# Minibinder mutations against the SRCR domain of human enteropeptidase

Target, the human enteropeptidase SRCR domain: VRFFNGTTNNNGLVRFRIQSIWHTACAENWTTQISNDVCQLLGLGSGNSSKPIFPTDGGPFVKLNTAPDGHLILTPSQQCLQDSLIRLQCNHKS

Starting minibinder: QPPPTYTLIPEEPWEEPYVDENGRERWEHVQPFYVVDSNGNRRHYYYRRDLDGELERYRARRQ

In silico complex, binder last:
Amino acid sequence: VRFFNGTTNNNGLVRFRIQSIWHTACAENWTTQISNDVCQLLGLGSGNSSKPIFPTDGGPFVKLNTAPDGHLILTPSQQCLQDSLIRLQCNHKS
Amino acid sequence: QPPPTYTLIPEEPWEEPYVDENGRERWEHVQPFYVVDSNGNRRHYYYRRDLDGELERYRARRQ
């Protein structure tokens, strides 16, 4: 997992490497808990804010959800709903 | 056929010291996690992030 196109090391588009290919996270079904989980994976505290954005660049993409036990579920996708990606900001910098 | 899905299961993270190209001591956040796919296959990875956020590495570890 990493940020892309951020202004500092604690914000940007969220990307996951799946089978050696970076996938960009879709905005659909994004929750505060997902923001917190991603920021904690990065070592950047909790989620501060997130908002959907409309990119000009294509995929591949990944959809995020939360399992009943609270773990993140990643589903590779060819397209995001309404072509919306997520821009996330974490509370802390490294 | 539905595409595979992946579940991320994080383990306890740690910080590792290293010395950068300028001789300064820096700390790298290391986050281990398992990825379990919808077929039950399990792989272990390390995500690494330094202070400037420009150094990211993934390493597969076989179980």

Every statement about binding here comes from a prediction, and the structures too are computed rather than measured.

## 1. Position 53

Changing G to A at position 53, in the binder's helix, leaves predicted binding about the same. The glycine only grazes target N9 and S94, and the alanine makes no lasting contact. The binder shifts, bringing its T7, P10 and F33 against target H71, Q40 and L41 respectively, without net benefit. The starting design remains the parent sequence.

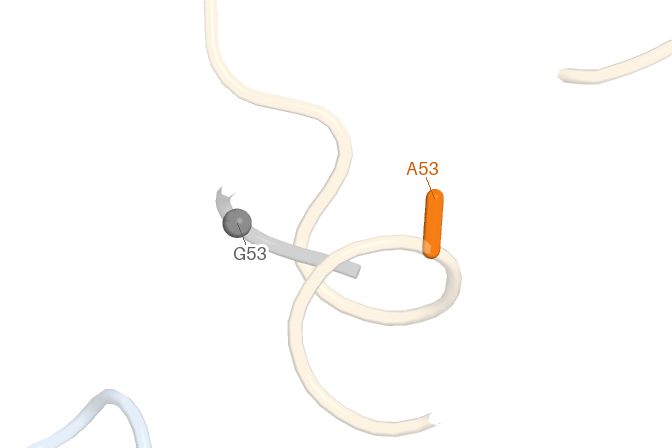
G (gray) to A (orange) at position 53, with the old binder laid onto the new pose and no target residue (otherwise blue) near enough to draw. Each close-up shows one of several predicted models, with close polar atoms joined by dashes; the text counts only contacts that most of the models share.

## 2. Position 47

Y to I at position 47, in strand 4, is expected to make little difference. The tyrosine rests against target V1 and L42, the isoleucine against L41 and L42, so one hydrophobic contact may substitute for another. The mutation is not kept.

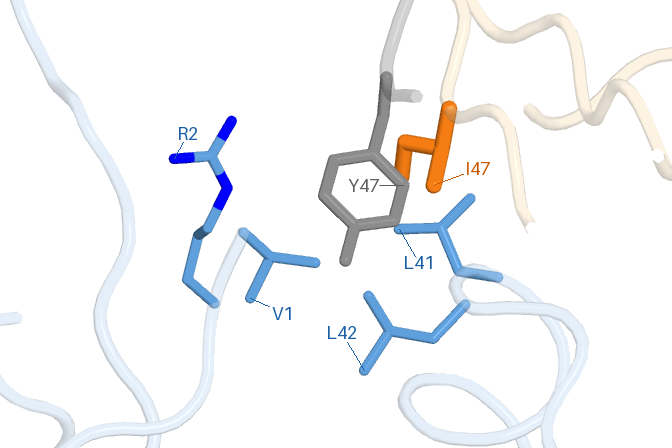
Y to I at position 47, with target V1, R2, L41 and L42.

## 3. Positions 50 and 63

With D to R at position 50 and Q to R at position 63, predicted binding is essentially unchanged. Neither the strand 4 site nor the chain's end engages the target before or after. New contacts elsewhere, with target N9 and S94, bring no evident gain, and the parent sequence stays.

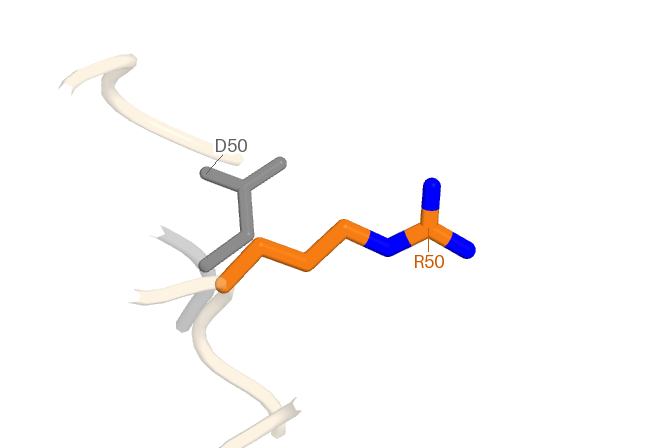
D to R at position 50, with no target residue near enough to draw.

## 4. Position 35

V to L at position 35, in strand 3, is expected to help. Valine makes no lasting contact, whereas the longer leucine just reaches target R17 and L74. Binder T7 also gains contact with target H71. Leucine may fill out the edge of the interface, though so light a touch is only a partial explanation. L35 enters the parent sequence.

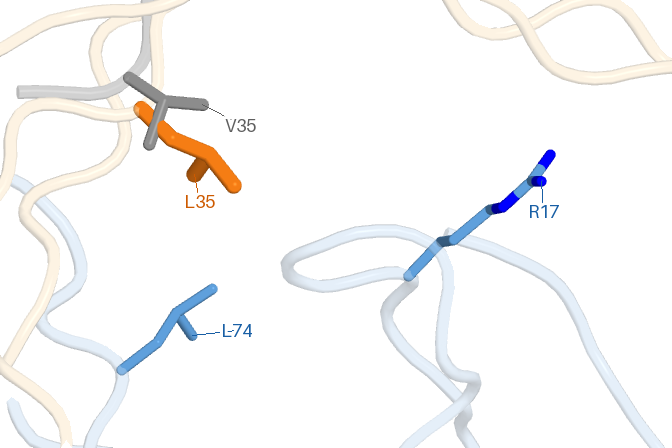
V to L at position 35, with target R17 and L74.

## 5. Positions 24 and 33

R to E at position 24 and F to Y at position 33, both in strand 3, slightly improve predicted binding. Position 24 stays off the target. Unlike the phenylalanine, Y33 lies against target V1 and hydrogen-bonds to its backbone. The added hydroxyl is a plausible cause, although the trial does not isolate it. Both mutations carry forward.

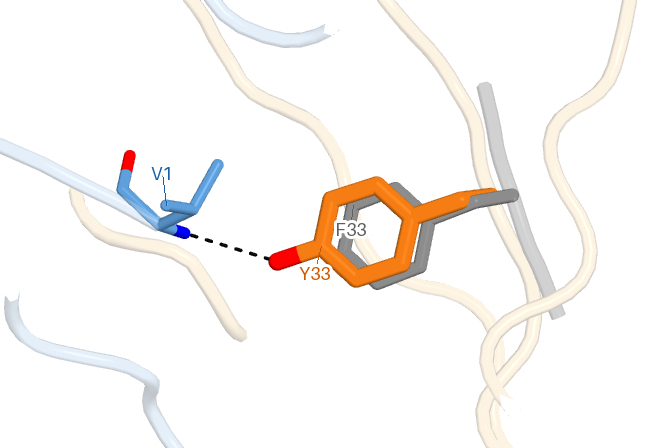
F to Y at position 33, with target V1.

## 6. Positions 47 and 54

Together, Y to R at position 47 and E to L at position 54 are expected to hurt. R47 preserves contact with target V1 and L42 and adds a hydrogen bond to the L42 backbone. In the helix, uncharged leucine cannot replace E54's salt bridge to target R17. Binder H29 also loses contact with target L41 and L42. Either loss could matter, and the pair is dropped.

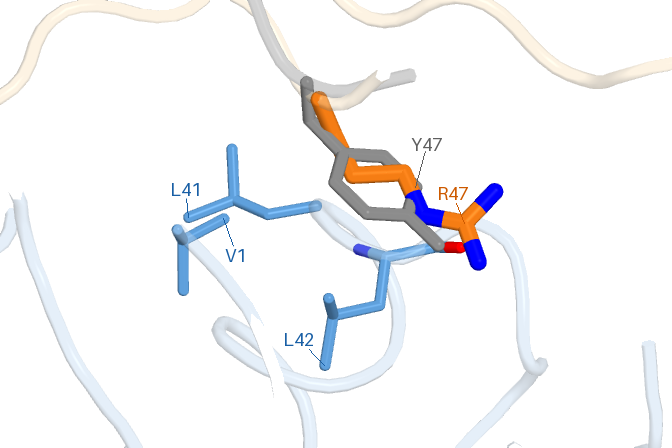
Y to R at position 47, with target V1, L41 and L42.

## 7. Positions 7 and 54

This trial pairs T to V at position 7 with E to L at position 54, and predicted binding is reduced. In strand 1, threonine touches target H71 and I73, but valine touches only H71. The salt bridge to target R17 disappears again, and a new one between binder E56 and target R2 apparently does not compensate. The repeat suggests that E54 matters in this parent sequence, although it is never mutated alone. Neither mutation is kept.

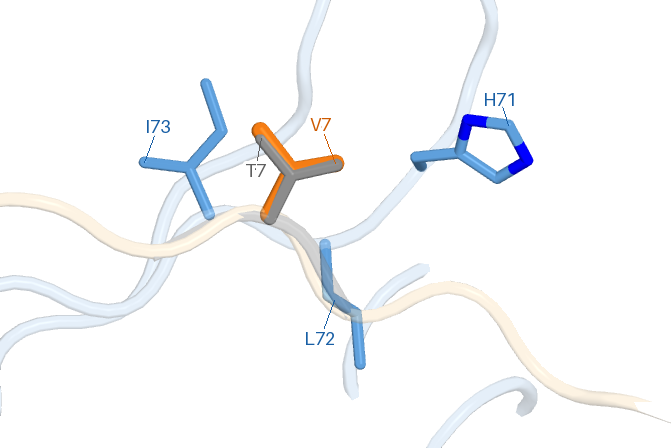
T to V at position 7, with target H71, L72 and I73.

## 8. Positions 29 and 54

H to V at position 29 and E to H at position 54 reduce predicted binding. In strand 3, H29 hydrogen-bonds to the backbone of target L41 and lies against L42 and G43, contacts the shorter valine loses. H54 gives up the salt bridge to target R17 and only brushes N9 and S94. The binder also moves, so the cost cannot be assigned to one site. The parent sequence stands.

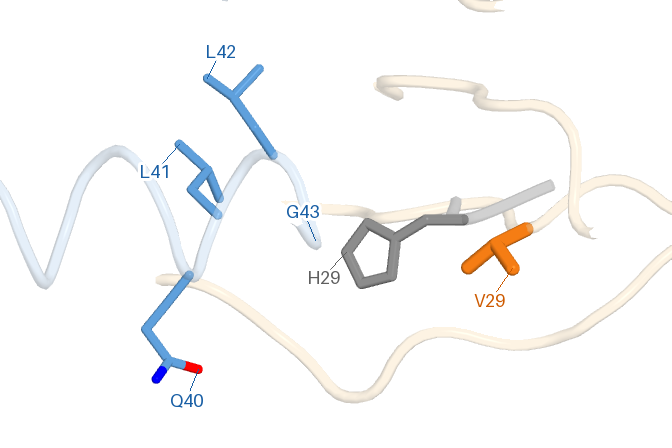
H to V at position 29, with target Q40, L41, L42 and G43.

## 9. Positions 29, 50 and 55

The combination of H to F at position 29, D to P at position 50 and L to E at position 55 is expected to help. F29 still covers target L42 and G43, though without histidine's hydrogen bond. Position 50 remains out of contact, while helix position 55 newly meets target H92.

Binder R49 now hydrogen-bonds to the backbone of target L42 and G43 and leans on L44. The neighboring proline may help position it, but any of the mutations could contribute. All three join the parent sequence.

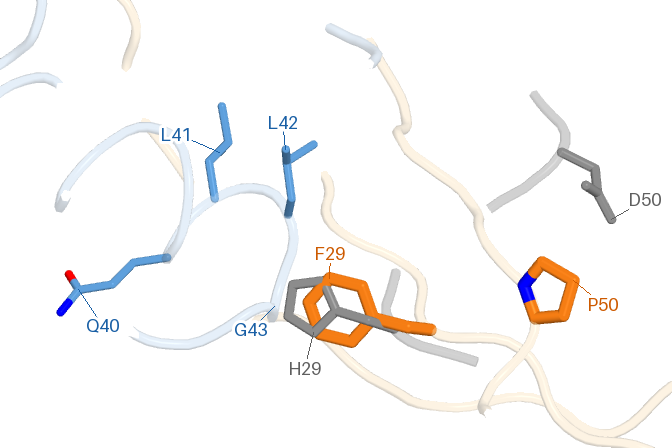
H to F at position 29 and D to P at position 50, with target Q40, L41, L42 and G43.

## 10. Positions 4 and 29

After P to L at position 4 and F to Y at position 29, predicted binding is slightly improved. Loop position 4 only skims the target around P76 in either form. Y29 keeps the ring against target L42 and G43 and adds hydrogen bonds to the backbone of L41 and G43. Tyrosine may suit this spot because it offers both a flat surface and a partner for exposed backbone. Both mutations are kept.

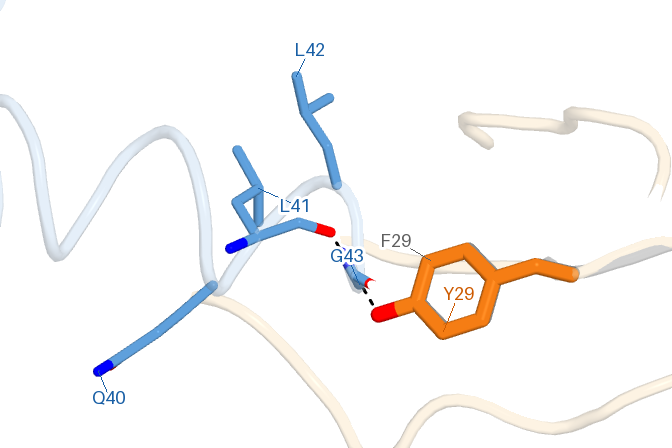
F to Y at position 29, with target Q40, L41, L42 and G43.

## 11. Positions 29 and 47

Y to E at position 29 with Y to L at position 47 is expected to hurt slightly. Glutamate loses the ring contacts and hydrogen bonds, retaining only a faint touch on target G43. L47 trades target V1 for L41, as isoleucine does without penalty in trial 2, which makes position 29 the likelier cause. Binder R49 and D52 also lose contacts. The pair is discarded.

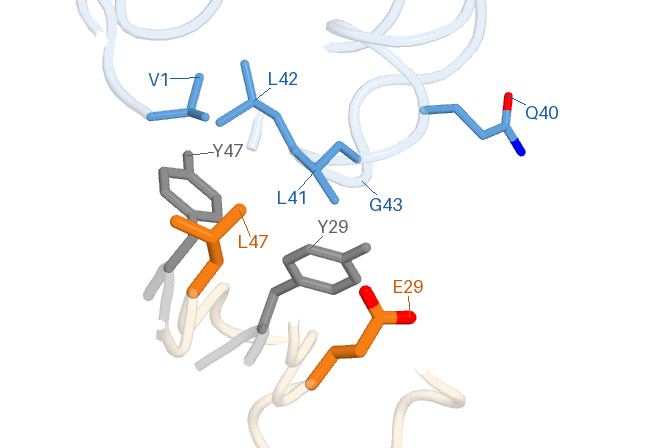
Y to L at position 47 and Y to E at position 29, with target V1 and Q40 through G43.

## 12. Position 29

On its own, Y to D at position 29 reduces predicted binding. Aspartate retains none of tyrosine's contacts with target L41, L42 and G43. A short, negative side chain is probably a poor match for leucines and backbone carbonyls. Binder D52 and E55 also lose interactions with target H92. Y29 stays.

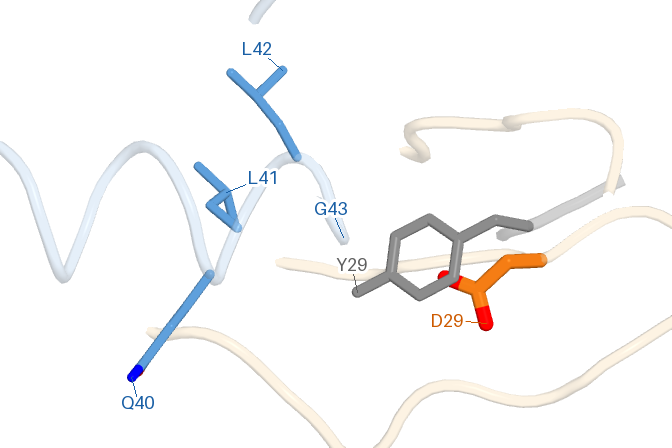
Y to D at position 29, with target Q40, L41, L42 and G43.

## 13. Positions 12 and 47

E to P at position 12 plus Y to H at position 47 is expected to hurt. Loop position 12 is off the target either way. H47 keeps tyrosine's contacts with target V1 and L42 and adds hydrogen bonds to their backbone, but binder Y29 loses its hydrogen bonds and its contact with target L42. That disturbance, or proline's constraint on the loop, may be responsible. Neither mutation carries forward.

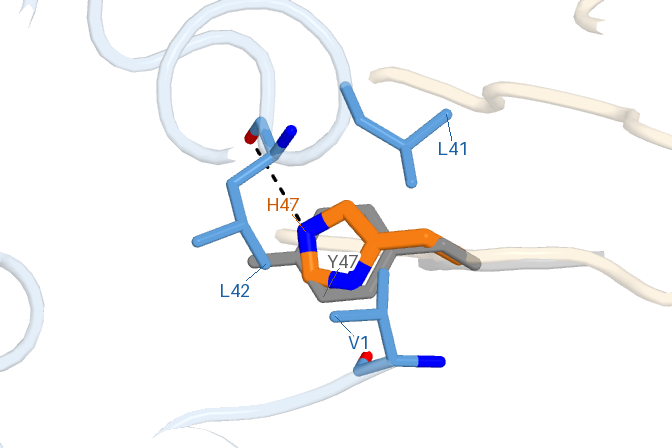
Y to H at position 47, with target V1, L41 and L42.

## 14. Positions 47 and 54

When Y to H at position 47 accompanies E to A at position 54, predicted binding is about the same. H47 again bonds to the backbone of target V1 and L42, and binder Y29 again loses its hydrogen bonds, so that loss alone does not explain trial 13. In this parent sequence E54 touches target S94 instead of pairing with R17, which may be why alanine, making no contact, is tolerated. The parent sequence is retained.

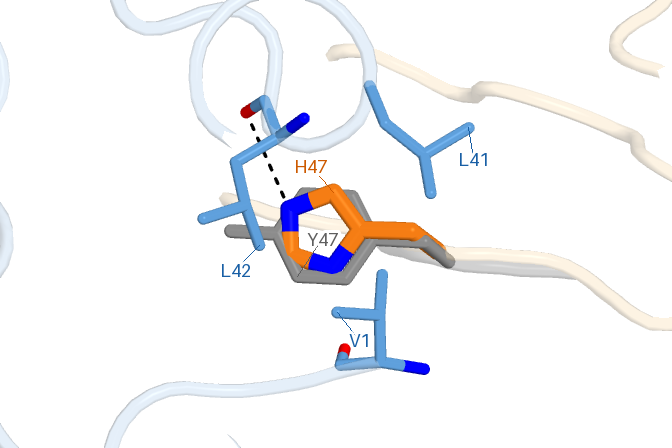
Y to H at position 47, with target V1, L41 and L42.

## Final design

The best design comes from trial 10, and its predicted binding is greatly improved over the start, with a confidently modelled interface. It carries L4, E24, Y29, Y33, L35, P50 and E55.

Final sequence: QPPLTYTLIPEEPWEEPYVDENGEERWEYVQPYYLVDSNGNRRHYYYRRPLDGEEERYRARRQ

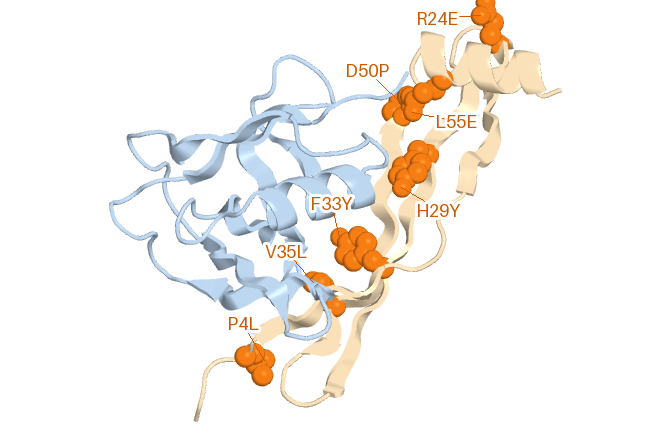
The final complex, with the target pale blue, the binder pale orange and side chains that differ from the start as orange spheres.

## What this target wants

The predictions favor a binder strand paired with the target's H71 to P76 strand. Binder Y6 and L8 make backbone hydrogen bonds to target L74 and L72, while their large side chains meet hydrophobic target residues: I18 and P76 for Y6, F16 and L41 for L8. Threonines at binder positions 5 and 7 touch the same strand, and leucine is preferred to valine at 35, beside target L74.

Around target V1 and L41 to L44, the predictions favor side chains that both cover the surface and hydrogen-bond to its backbone, as binder Y29, Y33 and R49 do. Binder position 47 keeps contact with target L42 in every variant, and isoleucine does about as well there as tyrosine. Binder D52 and E55 extend the interface to target H92.

The predictions argue against small or acidic residues at binder position 29, most directly aspartate. Less certainly, they disfavor replacing E54 while it forms a salt bridge with target R17. Extra hydrogen bonds from arginine or histidine at position 47 bring no predicted gain in the combinations tried, all of which lose contacts elsewhere.